# Fitting a nanobody to the helical face of an Hpt domain

This site posed a mixed chemical problem: leucine, valine, isoleucine and phenylalanine side chains lay beside several glutamates, so a binder had to cover greasy surface while accommodating negative charge. The target was an Hpt domain-containing protein from an unclassified Sulfitobacter, and the binder was a nanobody. All structures and outcomes here were model predictions, with no experimental testing.

Target sequence: MIDWEQISVLKEAVGPSAFEEIIVVFFLEVEEAKSKLRDSRATKTIRDTLHFVKGSALSLGFIEFSEHCLRAEKELALGESMQPVIEDLFTIYEKSKLQFLTSCGSKSRAIAQTAPKFHHS

Starting nanobody: QVQLVETGGGLVQAGGSLRLSCAASGSTVIFDNMGWFRQAPGKEREFVATITRYGGRAYYADSVKGRFTISRDNGKNMVYLQMHSLKPEDTAIYYCAAGDYNGYIFYGEAEYWGQGTQVTVSS

This is the structural model for those sequences.
Amino acid sequence: MIDWEQISVLKEAVGPSAFEEIIVVFFLEVEEAKSKLRDSRATKTIRDTLHFVKGSALSLGFIEFSEHCLRAEKELALGESMQPVIEDLFTIYEKSKLQFLTSCGSKSRAIAQTAPKFHHS
Amino acid sequence: QVQLVETGGGLVQAGGSLRLSCAASGSTVIFDNMGWFRQAPGKEREFVATITRYGGRAYYADSVKGRFTISRDNGKNMVYLQMHSLKPEDTAIYYCAAGDYNGYIFYGEAEYWGQGTQVTVSS
């Protein structure tokens, strides 16, 4: 499901403020990926998108979601119909996000509200 | 094979600036993740900053946020760390790190490491 030990280690390693930013950006990146997966018919775009979210999810301890991204990559390579695979993937993501938000609690309203925008240079 | 080489370390007064560079040689592959770690005497190696290939998103440890900027040049296979407002507690050996893993290199799980460059900030 979610690797809570990995999340705790991450928070300690980067600090609480950076941890909140990383999680918010991850959720934004997955929402962008969902749009690409719904809209694209190009196999390369679908594959690159799945690969990207798989790595990001794994890095943050979203291990079930990452495993489903890997399965979706494999099914794409086999030429399977992607709509049911992608819909299943989105269901797993939403469950994982809810589990994270519920278990981390509402300690940070910024994460729960998905309001903060990061500025990078 | 693949070598990471840091440059730009040195001695600087508190409040000063330095720019670290890291060149990846021996590979034409653009790494998914590059970053900087540091190790002060008697301390564990700690995360400083990481930058992804996709979108160039950067993340910083709270201890350096607002003072340090990571950037990369994929065409030259380079990563940089611009450091401003340096403090004596920034004194450490700075290591460049890179990996072919997707995601971020927060945990020191990078596949490739440089030999490090010394940064010394005097009071």
């Amino acid at each position: 499901m979610i690797d809570w030990e990995q999340i705790s280690v991450l928070k300690e390693a980067v600090g609480p403020s950076a941890f909140e930013e990383i999680i918010v950006v991850f959720f934004l990146e997955v929402e962008e990926a969902k749009s690409k997966l719904r809209d694209s018919r190009a196999t390369k775009t679908i594959r690159d998108t799945l690969h990207f979210v798989k790595g990001s999810a794994l890095s943050l301890g979203f291990i079930e979601f990452s495993e489903h991204c890997l399965r979706a990559e494999k099914e794409l390579a086999l030429g399977e119909s992607m709509q049911p695979v992608i819909e299943d993937l989105f269901t797993i993501y939403e469950k994982s996000k809810l589990q994270f938000l519920t278990s981390c609690g509402s300690k940070s309203r910024a994460i729960a509200q998905t309001a903060p925008k990061f500025h990078h240079s | 094979q693949v070598q990471l080489v840091e440059t730009g370390g040195g001695l600087v007064q508190a409040g000063g600036s330095l720019r670290l560079s890291c060149a990846a040689s021996g590979s034409t592959v653009i790494f998914d993740n590059m970053g900087w770690f540091r190790q002060a005497p008697g301390k564990e190696r700690e995360f400083v900053a990481t930058i992804t290939r996709y979108g160039g998103r950067a993340y910083y440890a709270d201890s350096v946020k607002g003072r340090f900027t990571i950037s990369r040049d994929n065409g030259k296979n380079m990563v940089y760390l611009q450091m401003h407002s340096l403090k004596p507690e920034d004194t450490a050996i700075y290591y460049c790190a890179a990996g072919d893993y997707n995601g971020y290199i927060f945990y020191g799980e990078a596949e490739y490491w440089g030999q490090g460059t010394q940064v010394t900030v005097s009071s």

Numbering ran sequentially along each chain, without an antibody scheme. Initially, the binder's CDR2 loop lay against target Val25, Glu29 and Phe52, while CDR3 reached from target Leu10 to His51. Each trial mutated the working design, meaning the best one so far.

## Trial 1: Positions 55 and 101

The short version for Gly55 to Arg in CDR2 with Tyr101 to Ser in CDR3: likely better binding. Gly55 had no stable contact, whereas arginine formed a salt bridge with target Glu32, despite lying near positively charged target Lys36. Neither residue at 101 made steady contact. The bridge was a plausible explanation, though the pairing left it unproven. Both mutations were kept.

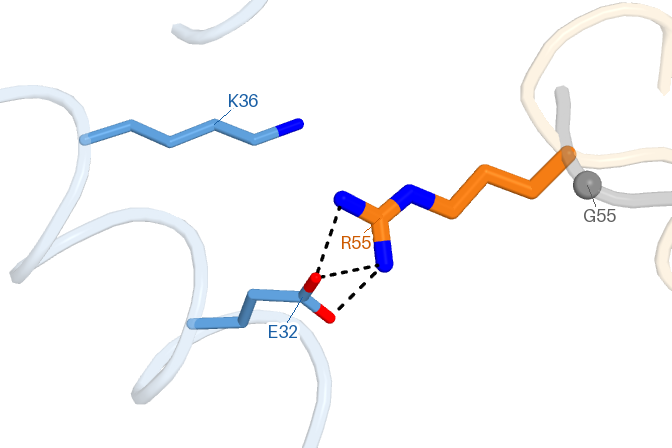
Gly55 to Arg near Glu32 and Lys36, with the old side chain gray, the new one orange and target residues blue. In every panel, a dashed line is a polar contact in that particular model; a bond that most other predictions lack is treated as absent in the text.

## Trial 2: Position 57

Under Arg57 to Asn in CDR2, predicted affinity went down. Arginine had packed against target Val25 and Glu29 and formed a salt bridge with the latter. Asparagine managed only a hydrogen bond to Glu29, suggesting that length and positive charge both helped here. Arg57 stayed.

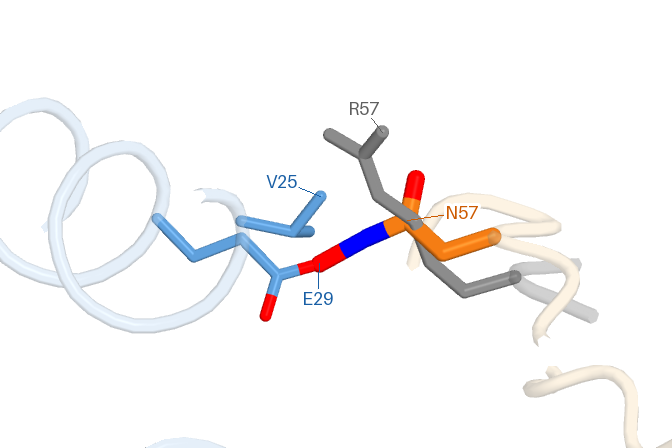
Arg57 to Asn with target Val25 and Glu29.

## Trial 3: Positions 54 and 109

Modelled binding, given Tyr54 to Ile in CDR2 and Glu109 to Phe in CDR3, dropped sharply. Tyr54 had hydrogen-bonded to target Lys36 and rested on target Phe52, while Glu109 had no lasting contact. The mutant could not be placed reliably, so its contacts offered no explanation. Both mutations were discarded.

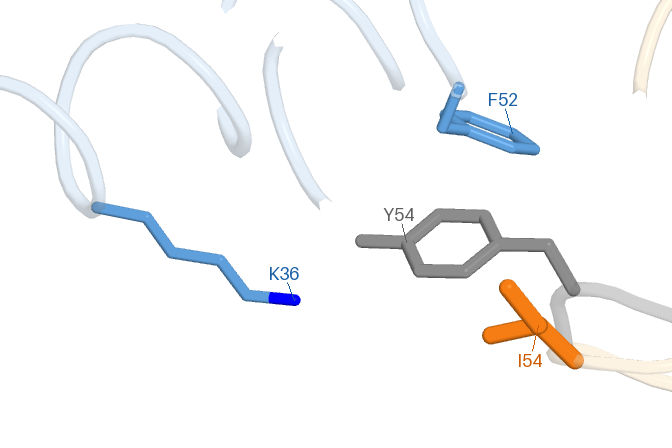
Tyr54 to Ile with target Lys36 and Phe52.

## Trial 4: Positions 59 and 107

Per the model, Tyr59 to Val in CDR2 with Tyr107 to Arg in CDR3 probably enhanced recognition of the target. Valine kept the contact with target Ile22 and added Glu21. Tyr107 had covered target Gln6, Val9 and Leu10 and hydrogen-bonded to the Ser59 backbone; arginine retained only Gln6. The nanobody also shifted, with its Arg53 replacing Tyr54 on target Phe52. Removing two bulky rings may have allowed a better overall fit. This became the working design.

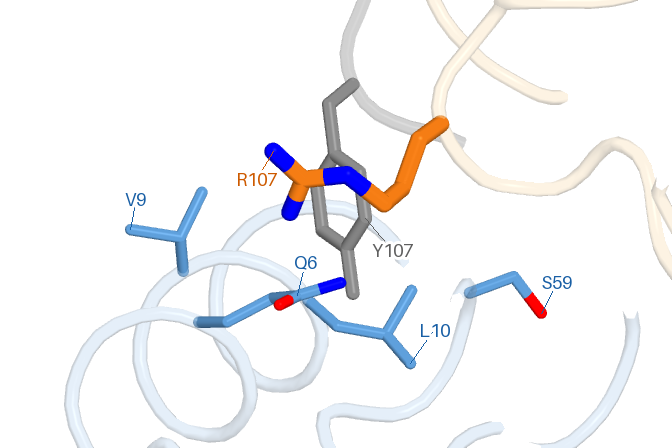
Tyr107 to Arg with target Gln6, Val9, Leu10 and Ser59.

## Trial 5: Positions 101 and 103

The short version for Ser101 to Tyr with Gly103 to Ser, both in CDR3: likely much worse binding. Ser101 had packed against target His51, and Gly103 had grazed target Ser56. No dependable pose emerged. Added bulk might have crowded the loop, but there were no contacts to confirm that, and the pair was dropped.

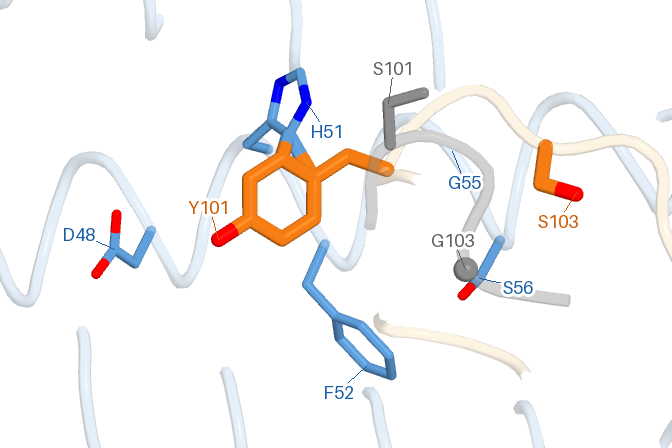
Ser101 to Tyr and Gly103 to Ser with target Asp48, His51, Phe52, Gly55 and Ser56.

## Trial 6: Positions 102 and 104

Under Asn102 to Asp and Tyr104 to Leu in CDR3, predicted affinity held roughly steady. Aspartate hydrogen-bonded to target His51, where asparagine had only brushed Gly55 and Ser56. Leucine gave up tyrosine's hydrogen bond to target Glu29 but packed against Val25, Phe26, Phe52 and Ser56. These gains may have offset the loss. The working design stood.

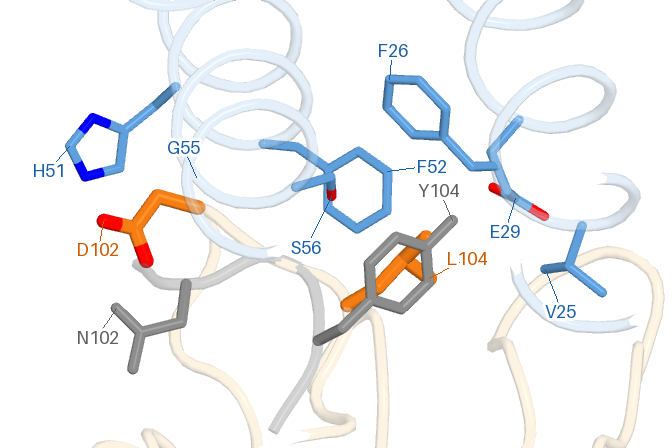
Asn102 to Asp and Tyr104 to Leu with target Val25, Phe26, Glu29, His51, Phe52, Gly55 and Ser56.

## Trial 7: Positions 106 and 107

Computed binding, given Phe106 to Ile and Arg107 to Glu in CDR3, dropped. Isoleucine held on to target Leu10 but lost Ile22, and glutamate lost arginine's contact with target Gln6. Extra negative charge may have suited this acidic target poorly, though the two effects could not be separated. Neither mutation was adopted.

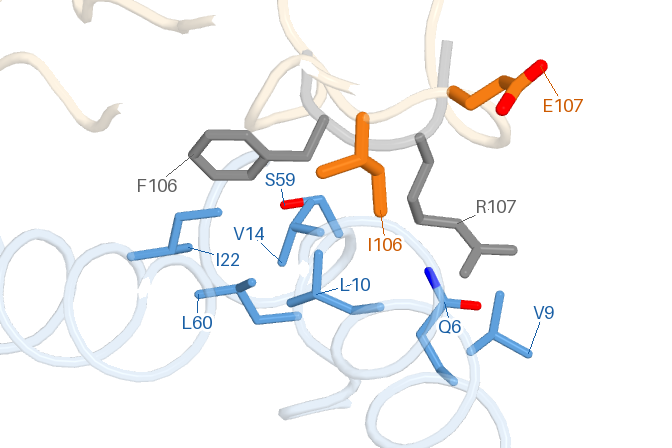
Phe106 to Ile and Arg107 to Glu with target Gln6, Val9, Leu10, Val14, Ile22, Ser59 and Leu60.

## Trial 8: Positions 103 and 104

Per the model, Gly103 to Val with Tyr104 to Gln in CDR3 probably impaired recognition. Valine gained packing against target Ser59 and Leu60. Glutamine, however, only skimmed Ser59, giving up tyrosine's contacts with target Glu29 and Ser56. Losing the ring may have outweighed valine's gain, and the pair was set aside.

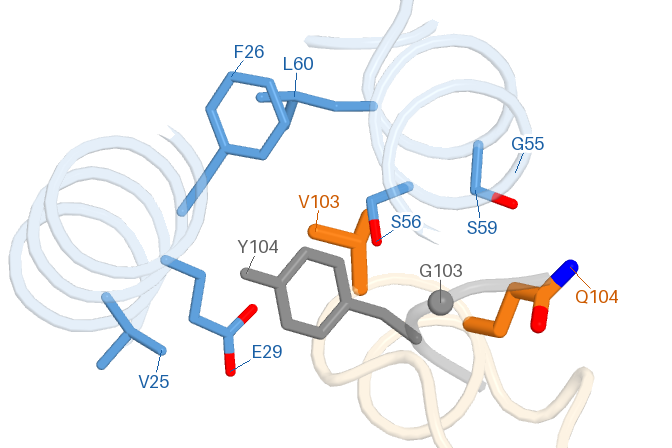
Gly103 to Val and Tyr104 to Gln with target Val25, Phe26, Glu29, Gly55, Ser56, Ser59 and Leu60.

## Trial 9: Position 55

The short version for Arg55 to Leu in CDR2: likely worse binding. Leucine lay against target Glu29 and Glu32 but could not replace the salt bridge to Glu32. As a lone mutation, it supported the idea that this acidic patch preferred a positive partner to a greasy one. Arg55 remained.

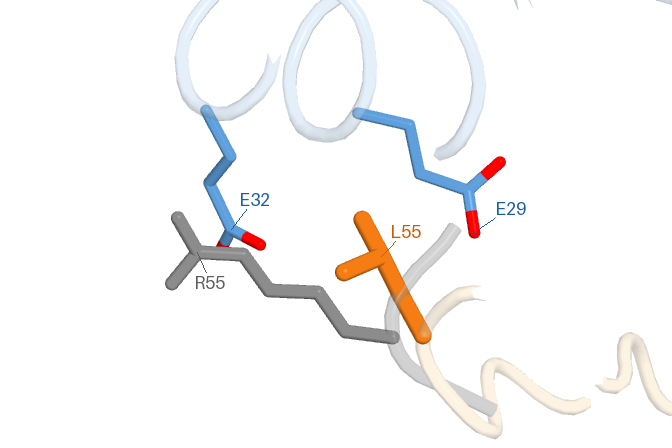
Arg55 to Leu with target Glu29 and Glu32, the old binder overlaid on the new pose.

## Trial 10: Positions 54 and 103

Under Tyr54 to Ile in CDR2 and Gly103 to Lys in CDR3, expected affinity went down. Tyr54 had packed along target Leu28, Glu29 and Glu32, with a backbone hydrogen bond to Glu29; isoleucine kept none of this. Lysine rested on target Gly55, and binder Arg57 gained bridges to target Glu29 and Glu32, apparently too little compensation. Both mutations were rejected.

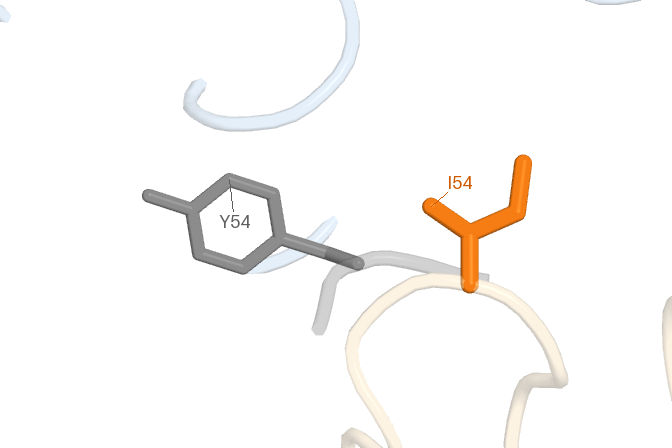
Tyr54 to Ile, the old binder overlaid on the new pose, with no target residue near enough to draw.

## Trial 11: Positions 57 and 101

Predicted binding, given Arg57 to Gly in CDR2 and Ser101 to Thr in CDR3, dropped steeply. Arg57 had been bridging to target Glu21 and packing on Val25, and glycine did neither. Threonine made only glancing contact with target His51 and Gly55, where serine had packed against His51. Losing arginine probably contributed, consistent with trial 2. The working design was unchanged.

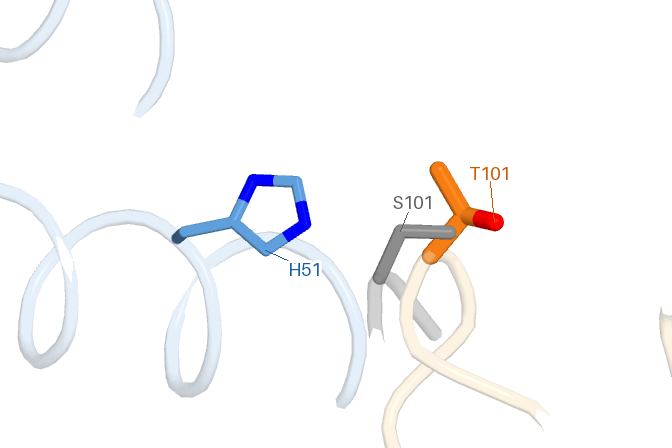
Ser101 to Thr with target His51.

## Trial 12: Position 106

Per the model, Phe106 to Tyr in CDR3 probably impaired recognition. The ring still met target Ile22 but lost Leu10. The added hydroxyl was presumably a poor match for these hydrocarbon side chains, and tyrosine was not kept.

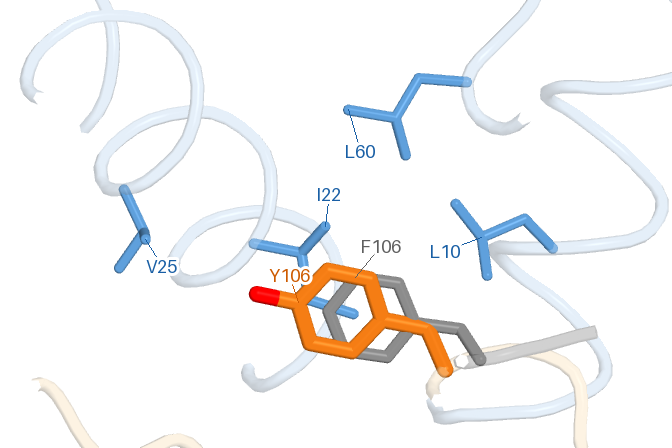
Phe106 to Tyr with target Leu10, Ile22, Val25 and Leu60.

## Trial 13: Position 106

The short version for Phe106 to Leu in CDR3: likely better binding. Leucine preserved packing with target Leu10 and Ile22 and added Val14, although binder framework residue Asp62 lost contacts around target Val14 to Ser17. A compact, branched side chain seemed to fit this patch better than a flat ring. Leu106 entered the working design.

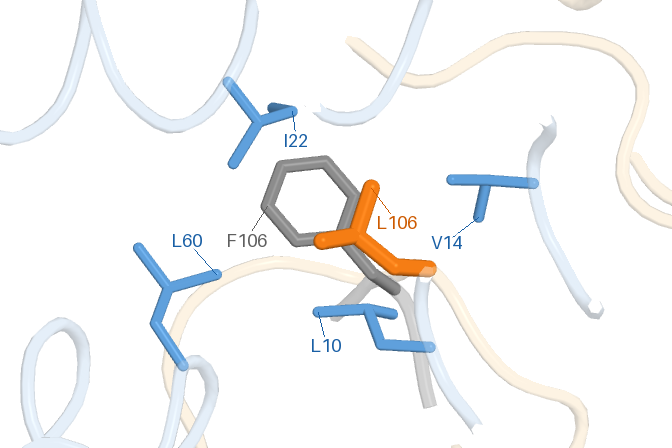
Phe106 to Leu with target Leu10, Val14, Ile22 and Leu60.

## Trial 14: Positions 104 and 106

Under Tyr104 to Asn and Leu106 to Met in CDR3, modelled affinity went down. Tyr104 had spanned target Ile22, Phe26, Glu29, Ser56 and Leu60, hydrogen-bonding to Glu29 and, through its backbone, to Ser59. Asparagine merely brushed Ser59. Methionine kept target Val14 and Ile22 but traded Leu10 for Ala18. The extensive loss at 104 looked the likelier cause, and neither mutation was retained.

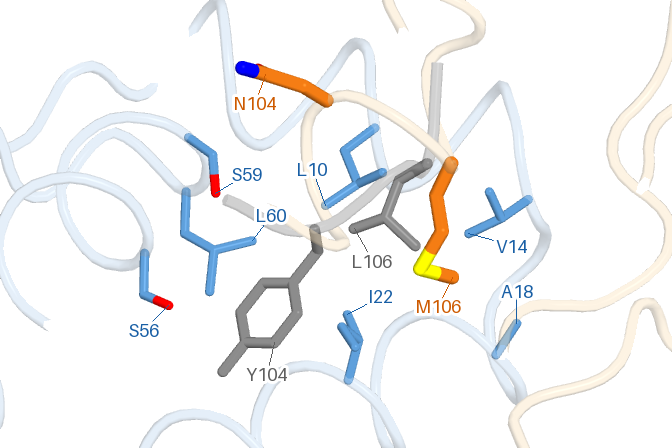
Tyr104 to Asn and Leu106 to Met with target Leu10, Val14, Ala18, Ile22, Ser56, Ser59 and Leu60.

## Trial 15: Positions 102 and 106

Predicted binding, given Asn102 to Gly and Leu106 to Ile in CDR3, rose. Asparagine had scarcely met target Gly55 and Ser59, whereas glycine formed a backbone-to-backbone hydrogen bond with target Ser56. Isoleucine packed on target Leu10 and Ile22 but lost Val14. Binder Thr52 also gained a hydrogen bond to target Glu29. Glycine may have let the loop settle closer, though neither mutation was tested alone. Both were carried forward.

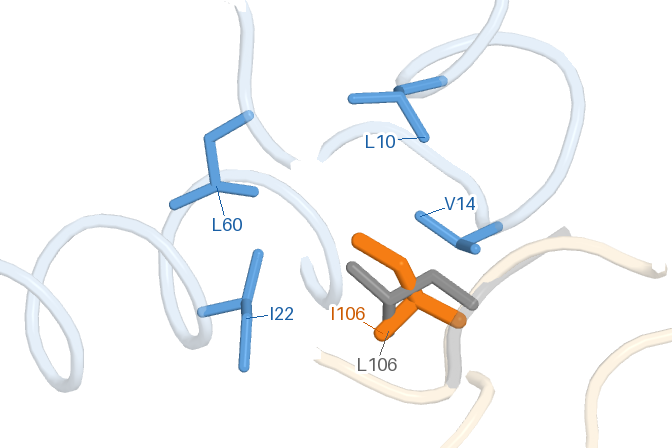
Leu106 to Ile with target Leu10, Val14, Ile22 and Leu60.

## Trial 16: Positions 99 and 103

Per the model, Gly99 to Arg with Gly103 to Ser in CDR3 probably impaired recognition severely. Position 99 made no steady contact either way. Where Gly103 had lightly touched the target, serine packed on its Gly55 and hydrogen-bonded to that backbone. Binder Thr52 lost target Glu29, and binder Asp32 lost Phe52. Replacing the glycines may have strained the loop, but the contacts did not clearly explain so large a fall. The pair was discarded.

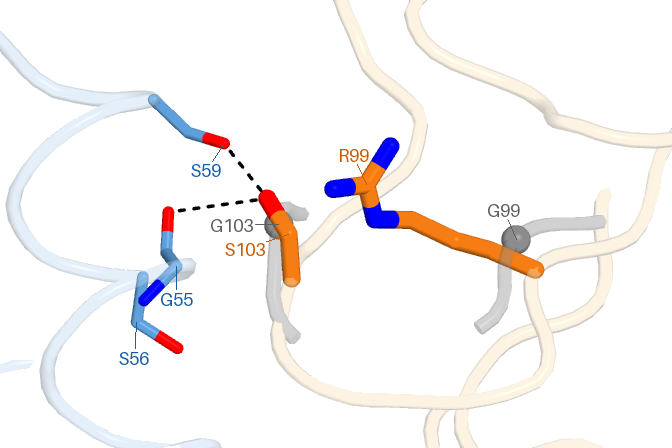
Gly99 to Arg and Gly103 to Ser with target Gly55, Ser56 and Ser59.

## What the predictions favored

The best design came from trial 15, with a confidently modelled interface and far better predicted binding than the start. It carried Arg55, Val59, Ser101, Gly102, Ile106 and Arg107.

Final nanobody: QVQLVETGGGLVQAGGSLRLSCAASGSTVIFDNMGWFRQAPGKEREFVATITRYRGRAVYADSVKGRFTISRDNGKNMVYLQMHSLKPEDTAIYYCAAGDSGGYIIRGEAEYWGQGTQVTVSS

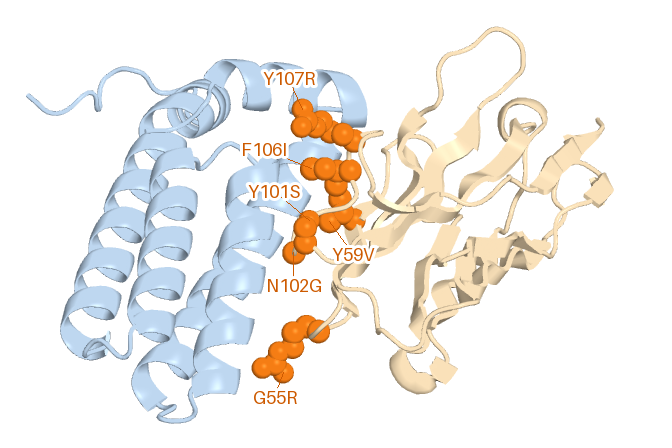
The final complex, with the target pale blue, the binder pale orange and side chains that differ from the start as orange spheres.

The predictions favored long, positive side chains at binder positions 55 and 57, facing the target's glutamates; both arginines ended up bridging to Glu32. Nearby, binder Tyr54 covered target Phe52, and Val59 sat against target Ala18, Glu21 and Ile22.

In CDR3, the model preferred a large hydrophobic residue at 104, where tyrosine packed broadly and also hydrogen-bonded to target Glu29, and leucine or isoleucine at 106, against target Leu10 and Ile22. Small residues at 101 to 103 appeared to suit the approach to target His51 through Ser56.

The clearest things to avoid, by these predictions, were neutral replacements for Arg55 or Arg57 and tyrosine at 106. Isoleucine at 54, amides at 104, glutamate at 107 and any replacement of Gly103 also fared poorly, though only ever alongside another mutation.